Substitutions in a minibinder directed at a Brevibacterium metallopeptidase family protein

An arginine on one of its helices marked the binding site of the target, a metallopeptidase family protein from Brevibacterium (the sequence may represent a single domain). The binder was a helical protein of 64 residues. All structures and effects on binding described here were computed by modelling, and none was measured.

Target sequence: MSPSRRHDRHGRTPQLFRAPVPAQRTRTEAFALLAARLFADIRARVDGELDDVVLTIDDVPPADAGLELGRVLQATPAAPATLVLHRLPIADRCLDEMELADLVADVLADQAALLSGLDPDDLRPR

Starting binder sequence: SNIIYDALREISKRLLNGEMEEYLTEDVIEELYRIYIKSAKDMSEEQAAEIQRLIQELFEKLRQ

Besides that arginine, Arg27, the target site included the helical residues Thr28, Arg87, Leu88, Pro89 and Asp92, together with loop segments containing Asp59, Val60, Pro61, Pro62, Ala63, Gly66 and Leu67. The starting binder met it with Glu26, Asp27, Glu30, Tyr33 and Ile37 from its second helix, and Gln52, Gln56, Phe59 and Arg63 from its third. Each round altered the binder and was compared with the current lead, the best design up to that point.

Round 1. The first substitution was lysine 13 to isoleucine, which was not predicted to change binding. This position, in the binder's first helix, made no persistent contact with the target as either residue. Trading a positive charge for a branched hydrocarbon therefore gained and lost nothing visible at the interface, and the starting design remained the lead.

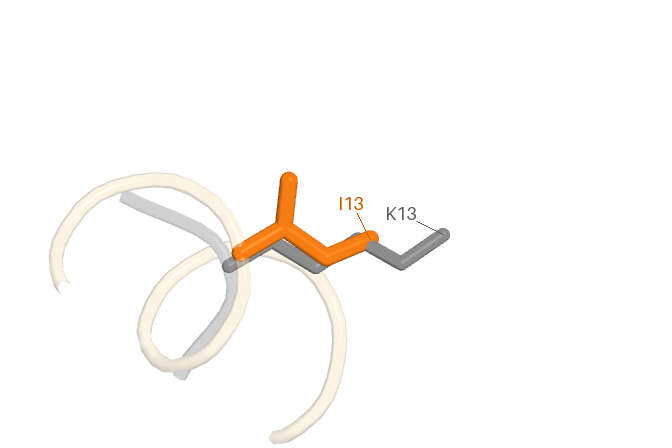
Lysine 13 to isoleucine, with the old side chain in gray and the new in orange; target residues, blue in these close-ups, are too distant to appear. In every panel, a dashed line is a polar contact in that particular model; only those that persist from model to model count as bonds in the text.

Round 2. Applied to the current lead, glutamate 26 to arginine disfavored predicted binding. Glu26, in the second helix, had packed against target Arg27, formed a salt bridge with it, and hydrogen-bonded to the backbone of Arg27 and Thr28. The variant could not be placed reliably on the target. Arginine cannot replace a carboxylate as a hydrogen-bond acceptor, and probably also introduced repulsion from Arg27. Glutamate was retained.

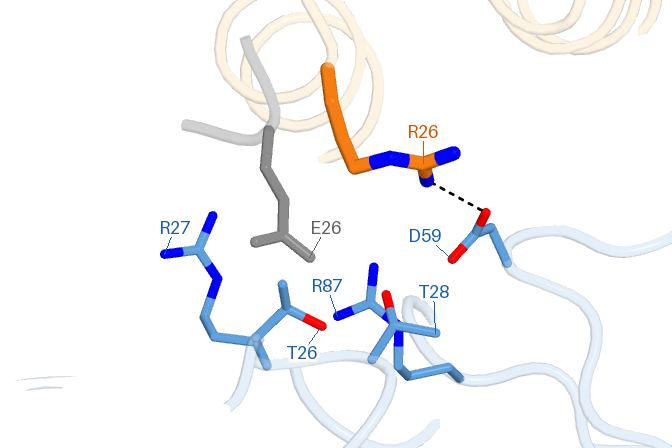
Glutamate 26 to arginine, shown with target Thr26, Arg27, Thr28, Asp59 and Arg87.

Round 3. The leucine 15 to methionine mutant was classed as neutral for predicted affinity. Neither side chain maintained contact with the target from this position in the first helix. The exchange preserved hydrophobic character and approximate size, which may be why it was tolerated. It was not carried forward.

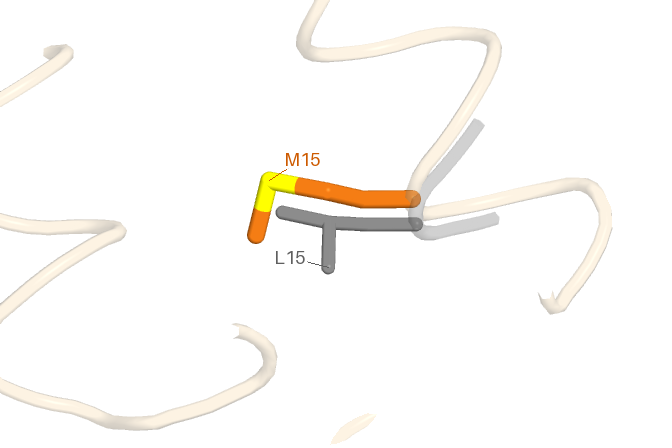
Leucine 15 to methionine, with no target residue near enough to be shown.

Round 4. For the glutamate 30 to lysine variant, the computed verdict was a severely impaired binder. Glu30, one helical turn beyond Glu26, had formed salt bridges with both Arg27 and Arg87 of the target while packing against Arg27 and Leu88. With lysine, the model found no dependable binding arrangement. The likely cause was that a positive charge now occupied a position suited to balancing two arginines. The substitution was discarded.

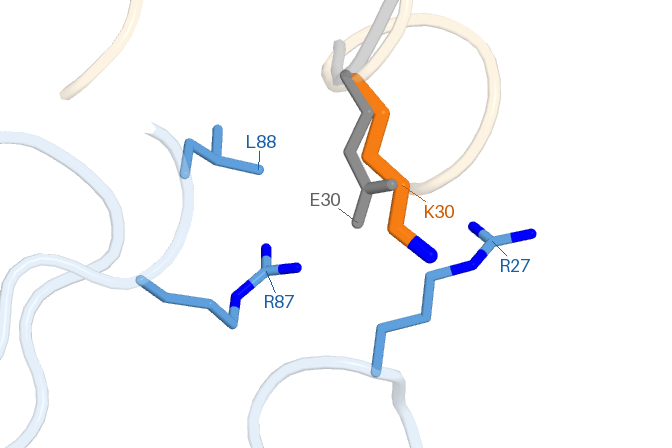
Glutamate 30 to lysine, superimposed on the earlier design's pose, with target Arg27, Arg87 and Leu88.

Round 5. With glutamate 26 to arginine, tyrosine 33 to histidine and alanine 49 to threonine combined, the modelled complex seemed much more loosely bound. Tyr33, in the second helix, had rested against target Val60, Leu88 and Pro89, whereas Ala49, in the third, only grazed target Ala63. The variant's position on the target was uncertain. Arg26 had already been unfavorable alone, and the smaller, more polar histidine may have added to the loss by covering the nonpolar patch less well. The effects of His33 and Thr49 could not be separated, however, and none of the three was kept.

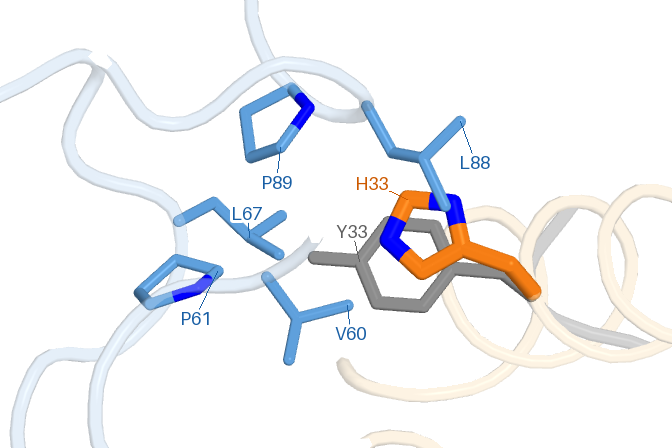
Tyrosine 33 to histidine, superimposed on the earlier design's pose, with target Val60, Pro61, Leu67, Leu88 and Pro89.

Round 6. Changing aspartate 27 to histidine rendered the binder neither more nor less potent in predicted binding. The binder's Asp27, in the second helix, had formed a salt bridge with the target's Arg27, which histidine merely brushed. This bridge thus appeared dispensable, perhaps because Glu26 and Glu30 were still available to pair with the same arginine. The lead kept its aspartate.

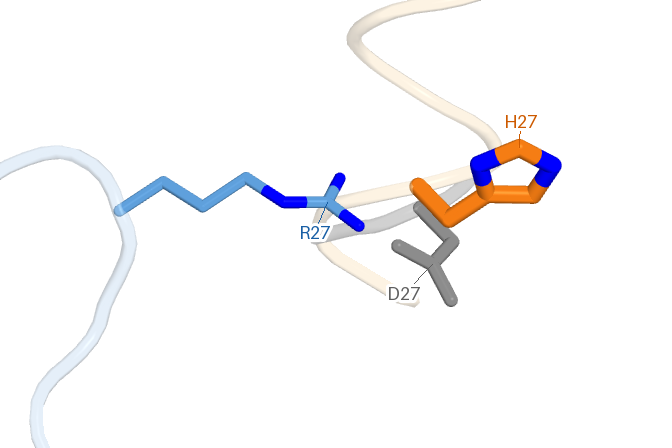
Binder aspartate 27 to histidine, shown with target Arg27.

Round 7. The next substitution, glutamate 21 to lysine, made no appreciable difference to predicted binding. The residue lay in a binder loop and had no lasting target contact before or after. Comparison with round 4, which involved the same charge reversal, suggested that the location of a charge mattered more than the binder's net charge. The lead was unchanged.

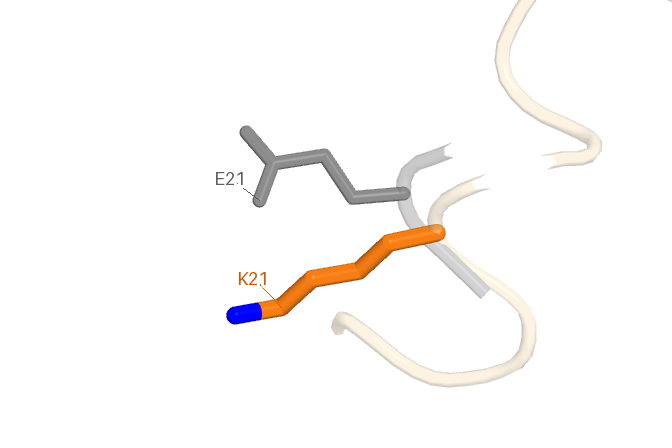
Glutamate 21 to lysine, with no target residue close enough to be drawn.

Round 8. Introduced into the current lead, glutamate 30 to phenylalanine was unfavorable for computed binding. It removed the carboxylate that had bridged target Arg27 and Arg87, and the variant had no well-defined placement. An aromatic ring could in principle pack against target Leu88, but apparently did not compensate. The penalty was smaller than with lysine, consistent with phenylalanine forfeiting the attraction without adding repulsion. Glu30 was retained.

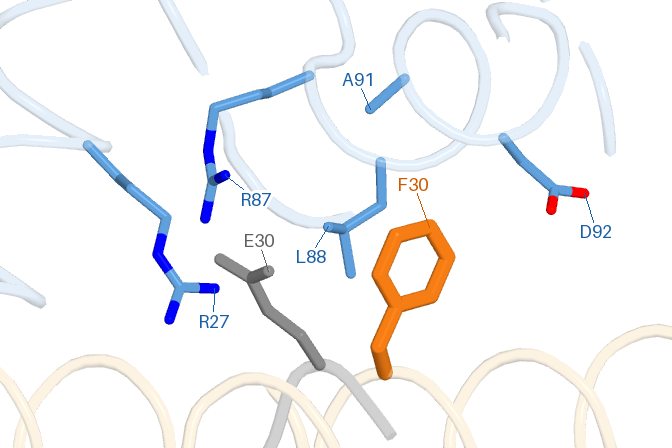
Glutamate 30 to phenylalanine, shown with target Arg27, Arg87, Leu88, Ala91 and Asp92.

Round 9. The tyrosine 36 to phenylalanine mutant fell into the affinity-neutral class in the predictions. Both rings, projecting from the second helix, made only marginal contact with target Leu67. The hydroxyl that distinguishes them therefore seemed to contribute little, and the substitution was not adopted.

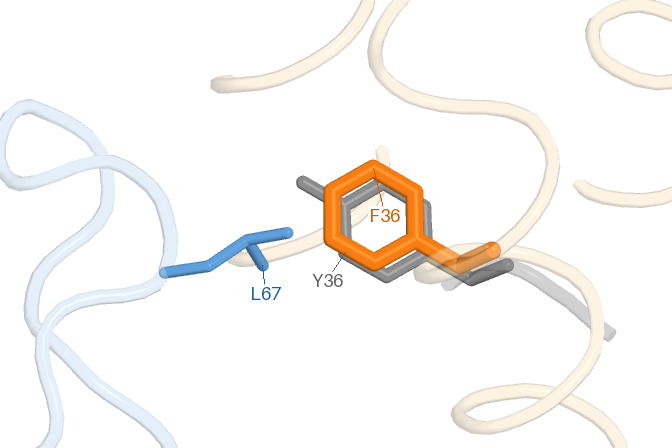
Tyrosine 36 to phenylalanine, shown with target Leu67.

Round 10. The arginine 53 to leucine variant was judged an equivalent binder in the model. Arg53, in the third helix, had lightly touched target Ala63, and leucine kept no regular contact. The neighboring binder residue Gln52 also lost its hydrogen bond to the backbone of target Gly66. Neither interaction appeared essential in this setting, and the lead stayed as it was.

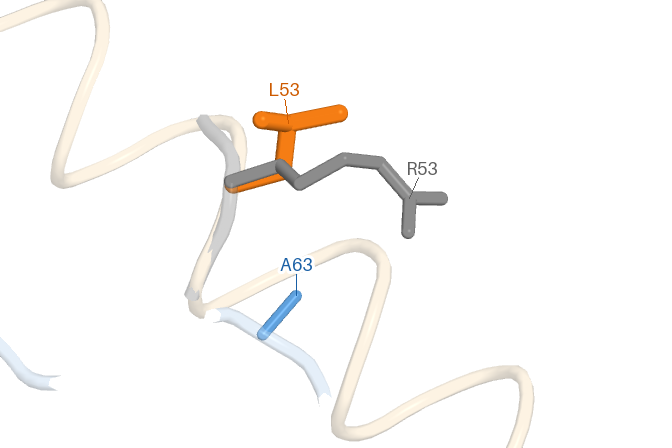
Arginine 53 to leucine, shown with target Ala63.

Round 11. With aspartate 6 to glutamate, lysine 13 to glutamate and glutamate 45 to proline together, the predicted complex seemed about as tightly bound as before. Positions 6 and 13 lay in the first helix and position 45 in the third, and none engaged the target in either design. Proline often disrupts helices, but may have been tolerated because it fell near the start of one. The set was not carried forward.

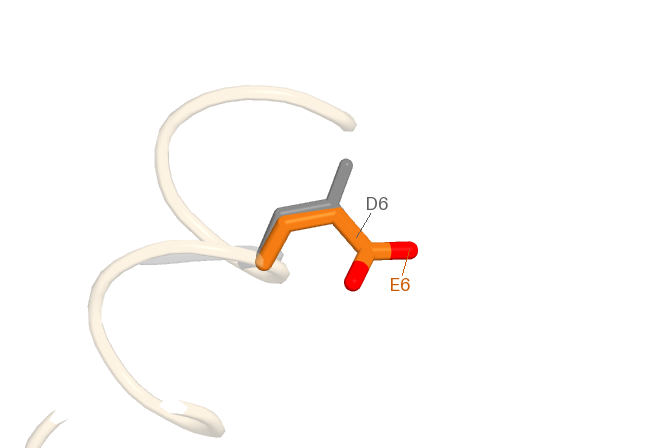
Aspartate 6 to glutamate, with the old binder superimposed on the new pose and no target residue within drawing range.

Round 12. Combining aspartate 6 to glutamate, lysine 13 to isoleucine and lysine 38 to arginine rendered the binder more potent in predicted binding. None of these positions, two in the first helix and one in the second, held a consistent target contact before or after, so the contacts did not explain the gain. Ile13 had been neutral alone and Glu6 had belonged to a neutral combination, but Arg38 was not tested separately and could not be given the credit. The triple variant became the current lead.

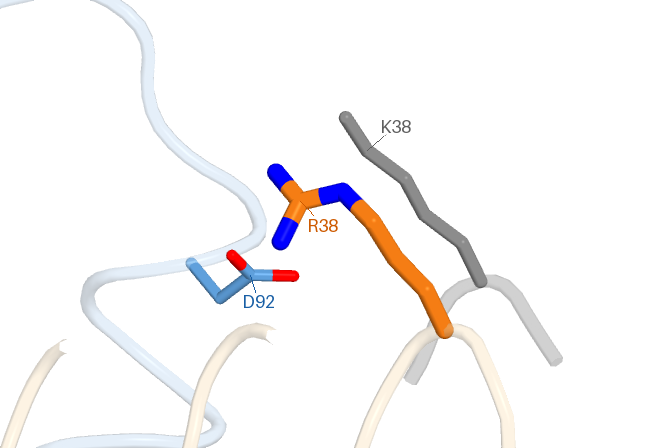
Lysine 38 to arginine, shown with target Asp92.

Round 13. The substitution considered next was glutamate 26 to tyrosine, which was predicted to hurt binding. In the current lead, Glu26 engaged target Arg27 through packing, a salt bridge and a backbone hydrogen bond, whereas tyrosine sustained no target contact. The losses extended to the binder's third helix: Gln52 no longer packed against target Pro61 or bonded to the backbone of Pro62, and Arg63 lost its hydrogen bond to target Thr28. Together with round 2, this suggested that the carboxylate helped to seat the binder as a whole. Glutamate was again retained.

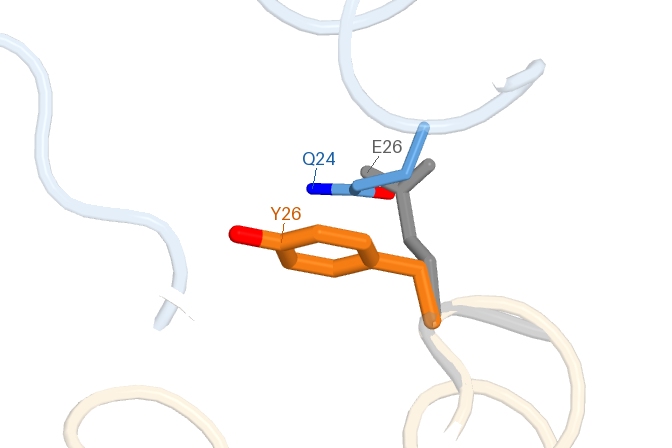
Glutamate 26 to tyrosine, with the old binder superimposed on the new pose, shown with target Gln24.

Round 14. Applied to the current lead, alanine 40 to isoleucine favored binding in the model. Alanine, late in the second helix, had made no stable contact with the target, but isoleucine packed against target Leu67. The larger side chain probably extended the hydrophobic contact that binder Ile37 already made with this loop residue. The variant became the new lead.

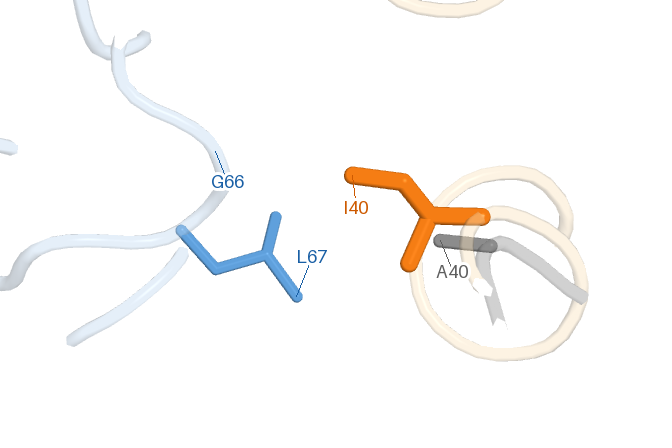
Alanine 40 to isoleucine, shown with target Gly66 and Leu67.

Round 15. The isoleucine 3 to glutamate mutant was classed as affinity-enhancing by prediction. Neither residue had a persistent target contact, leaving the gain without a direct explanation at the interface. Glutamate is generally favorable near the amino terminus of a helix, so an effect on the binder's first helix was possible but unproven. The substitution was carried forward.

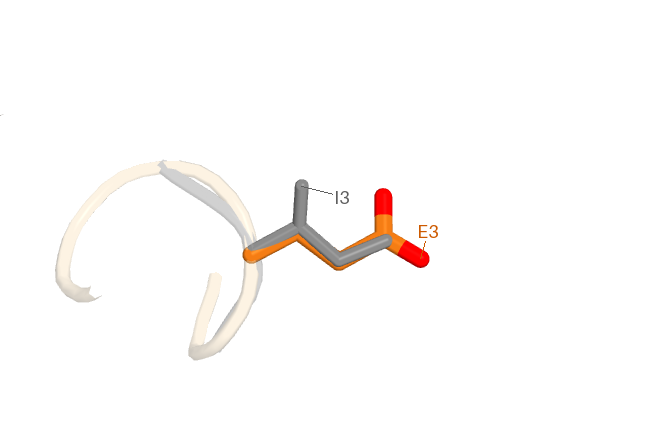
Isoleucine 3 to glutamate, with the old binder superimposed on the new pose and no target residue near enough to appear.

Round 16. For the isoleucine 55 to phenylalanine variant, the computed verdict was an improved binder. Ile55, in the third helix, had only skimmed target Val60, and phenylalanine made no sustained target contact. New contact at this position thus did not account for the result, although the larger ring might have altered packing within the binder. This variant became the current lead.

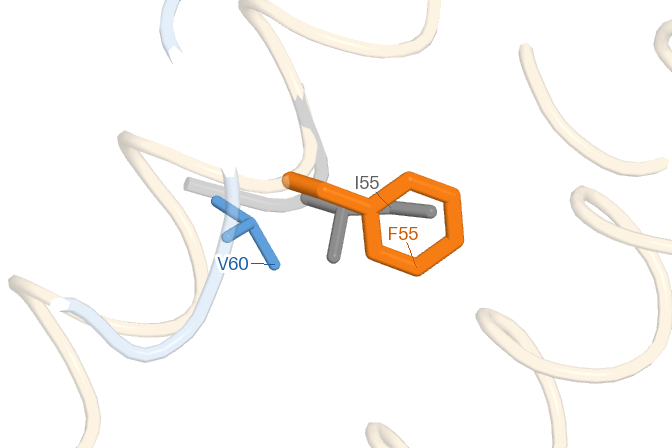
Isoleucine 55 to phenylalanine, shown with target Val60.

Round 17. With glutamate 30 to lysine introduced into the current lead, the modelled complex seemed far more loosely bound. The salt bridges to target Arg27 and Arg87 and the packing against Arg27 and Leu88 were lost, and the lysine lay close to the like charge of Arg27. This supported the electrostatic interpretation of round 4 and indicated that gains elsewhere could not offset the reversal. The substitution was rejected.

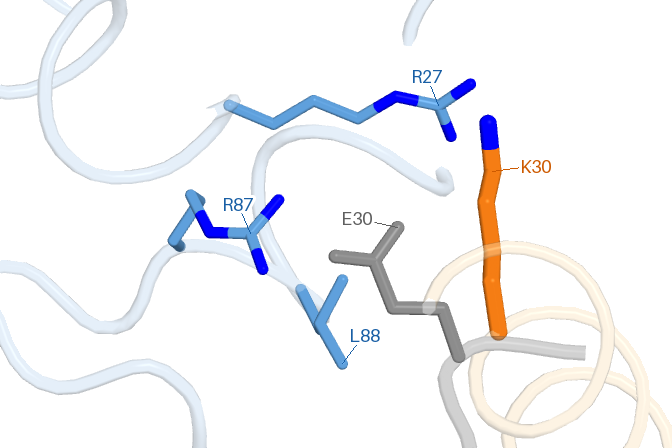
Glutamate 30 to lysine, shown with target Arg27, Arg87 and Leu88.

The best design overall was that of round 16, which carried Glu3, Glu6, Ile13, Arg38, Ile40 and Phe55. Its predicted binding was far better than that of the starting design, and its interface was modelled with confidence.

Final binder sequence: SNEIYEALREISIRLLNGEMEEYLTEDVIEELYRIYIRSIKDMSEEQAAEIQRLFQELFEKLRQ

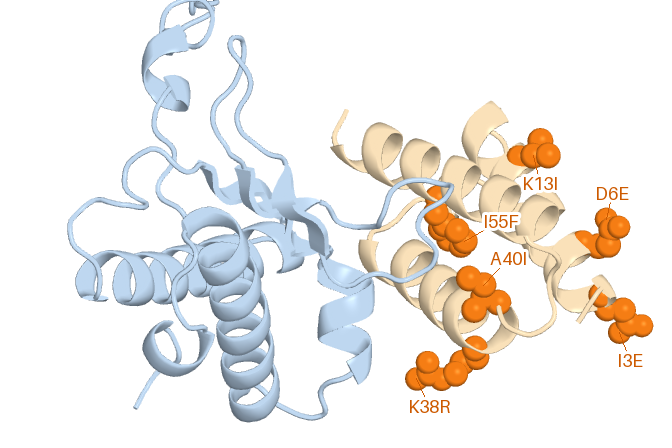
The whole final complex, with the target in pale blue, the binder in pale orange and the side chains that differ from the start as orange spheres.

In this complex, binder Arg38 formed a salt bridge with target Asp92, a contact not established when the arginine was introduced. Binder Glu26 kept its packing and backbone hydrogen bond with target Arg27, but no longer formed the salt bridge.

Above all, the predictions favored acidic side chains facing the target's arginines: glutamate at binder position 30 to bridge Arg27 and Arg87, and glutamate at 26 to engage Arg27 and its backbone. They disfavored the basic and aromatic replacements tried at both positions, especially lysine at 30, while the acid at 27 was replaceable by histidine.

The favored design also covered the target's nonpolar surface, with Tyr33 and Phe59 against Val60 and Leu88, and Ile37 and Ile40 against Leu67. Of these positions only 40 was tested alone, and there isoleucine was preferred to alanine. Polar binder residues completed the interface, with Gln52 and Gln56 along the target's loops and Arg63 pairing with target Thr28 and Asp59, albeit near the like charge of Arg87. These were not varied, so their individual importance remained open. Glu3 and Phe55 were favored as well, for reasons the target contacts did not reveal.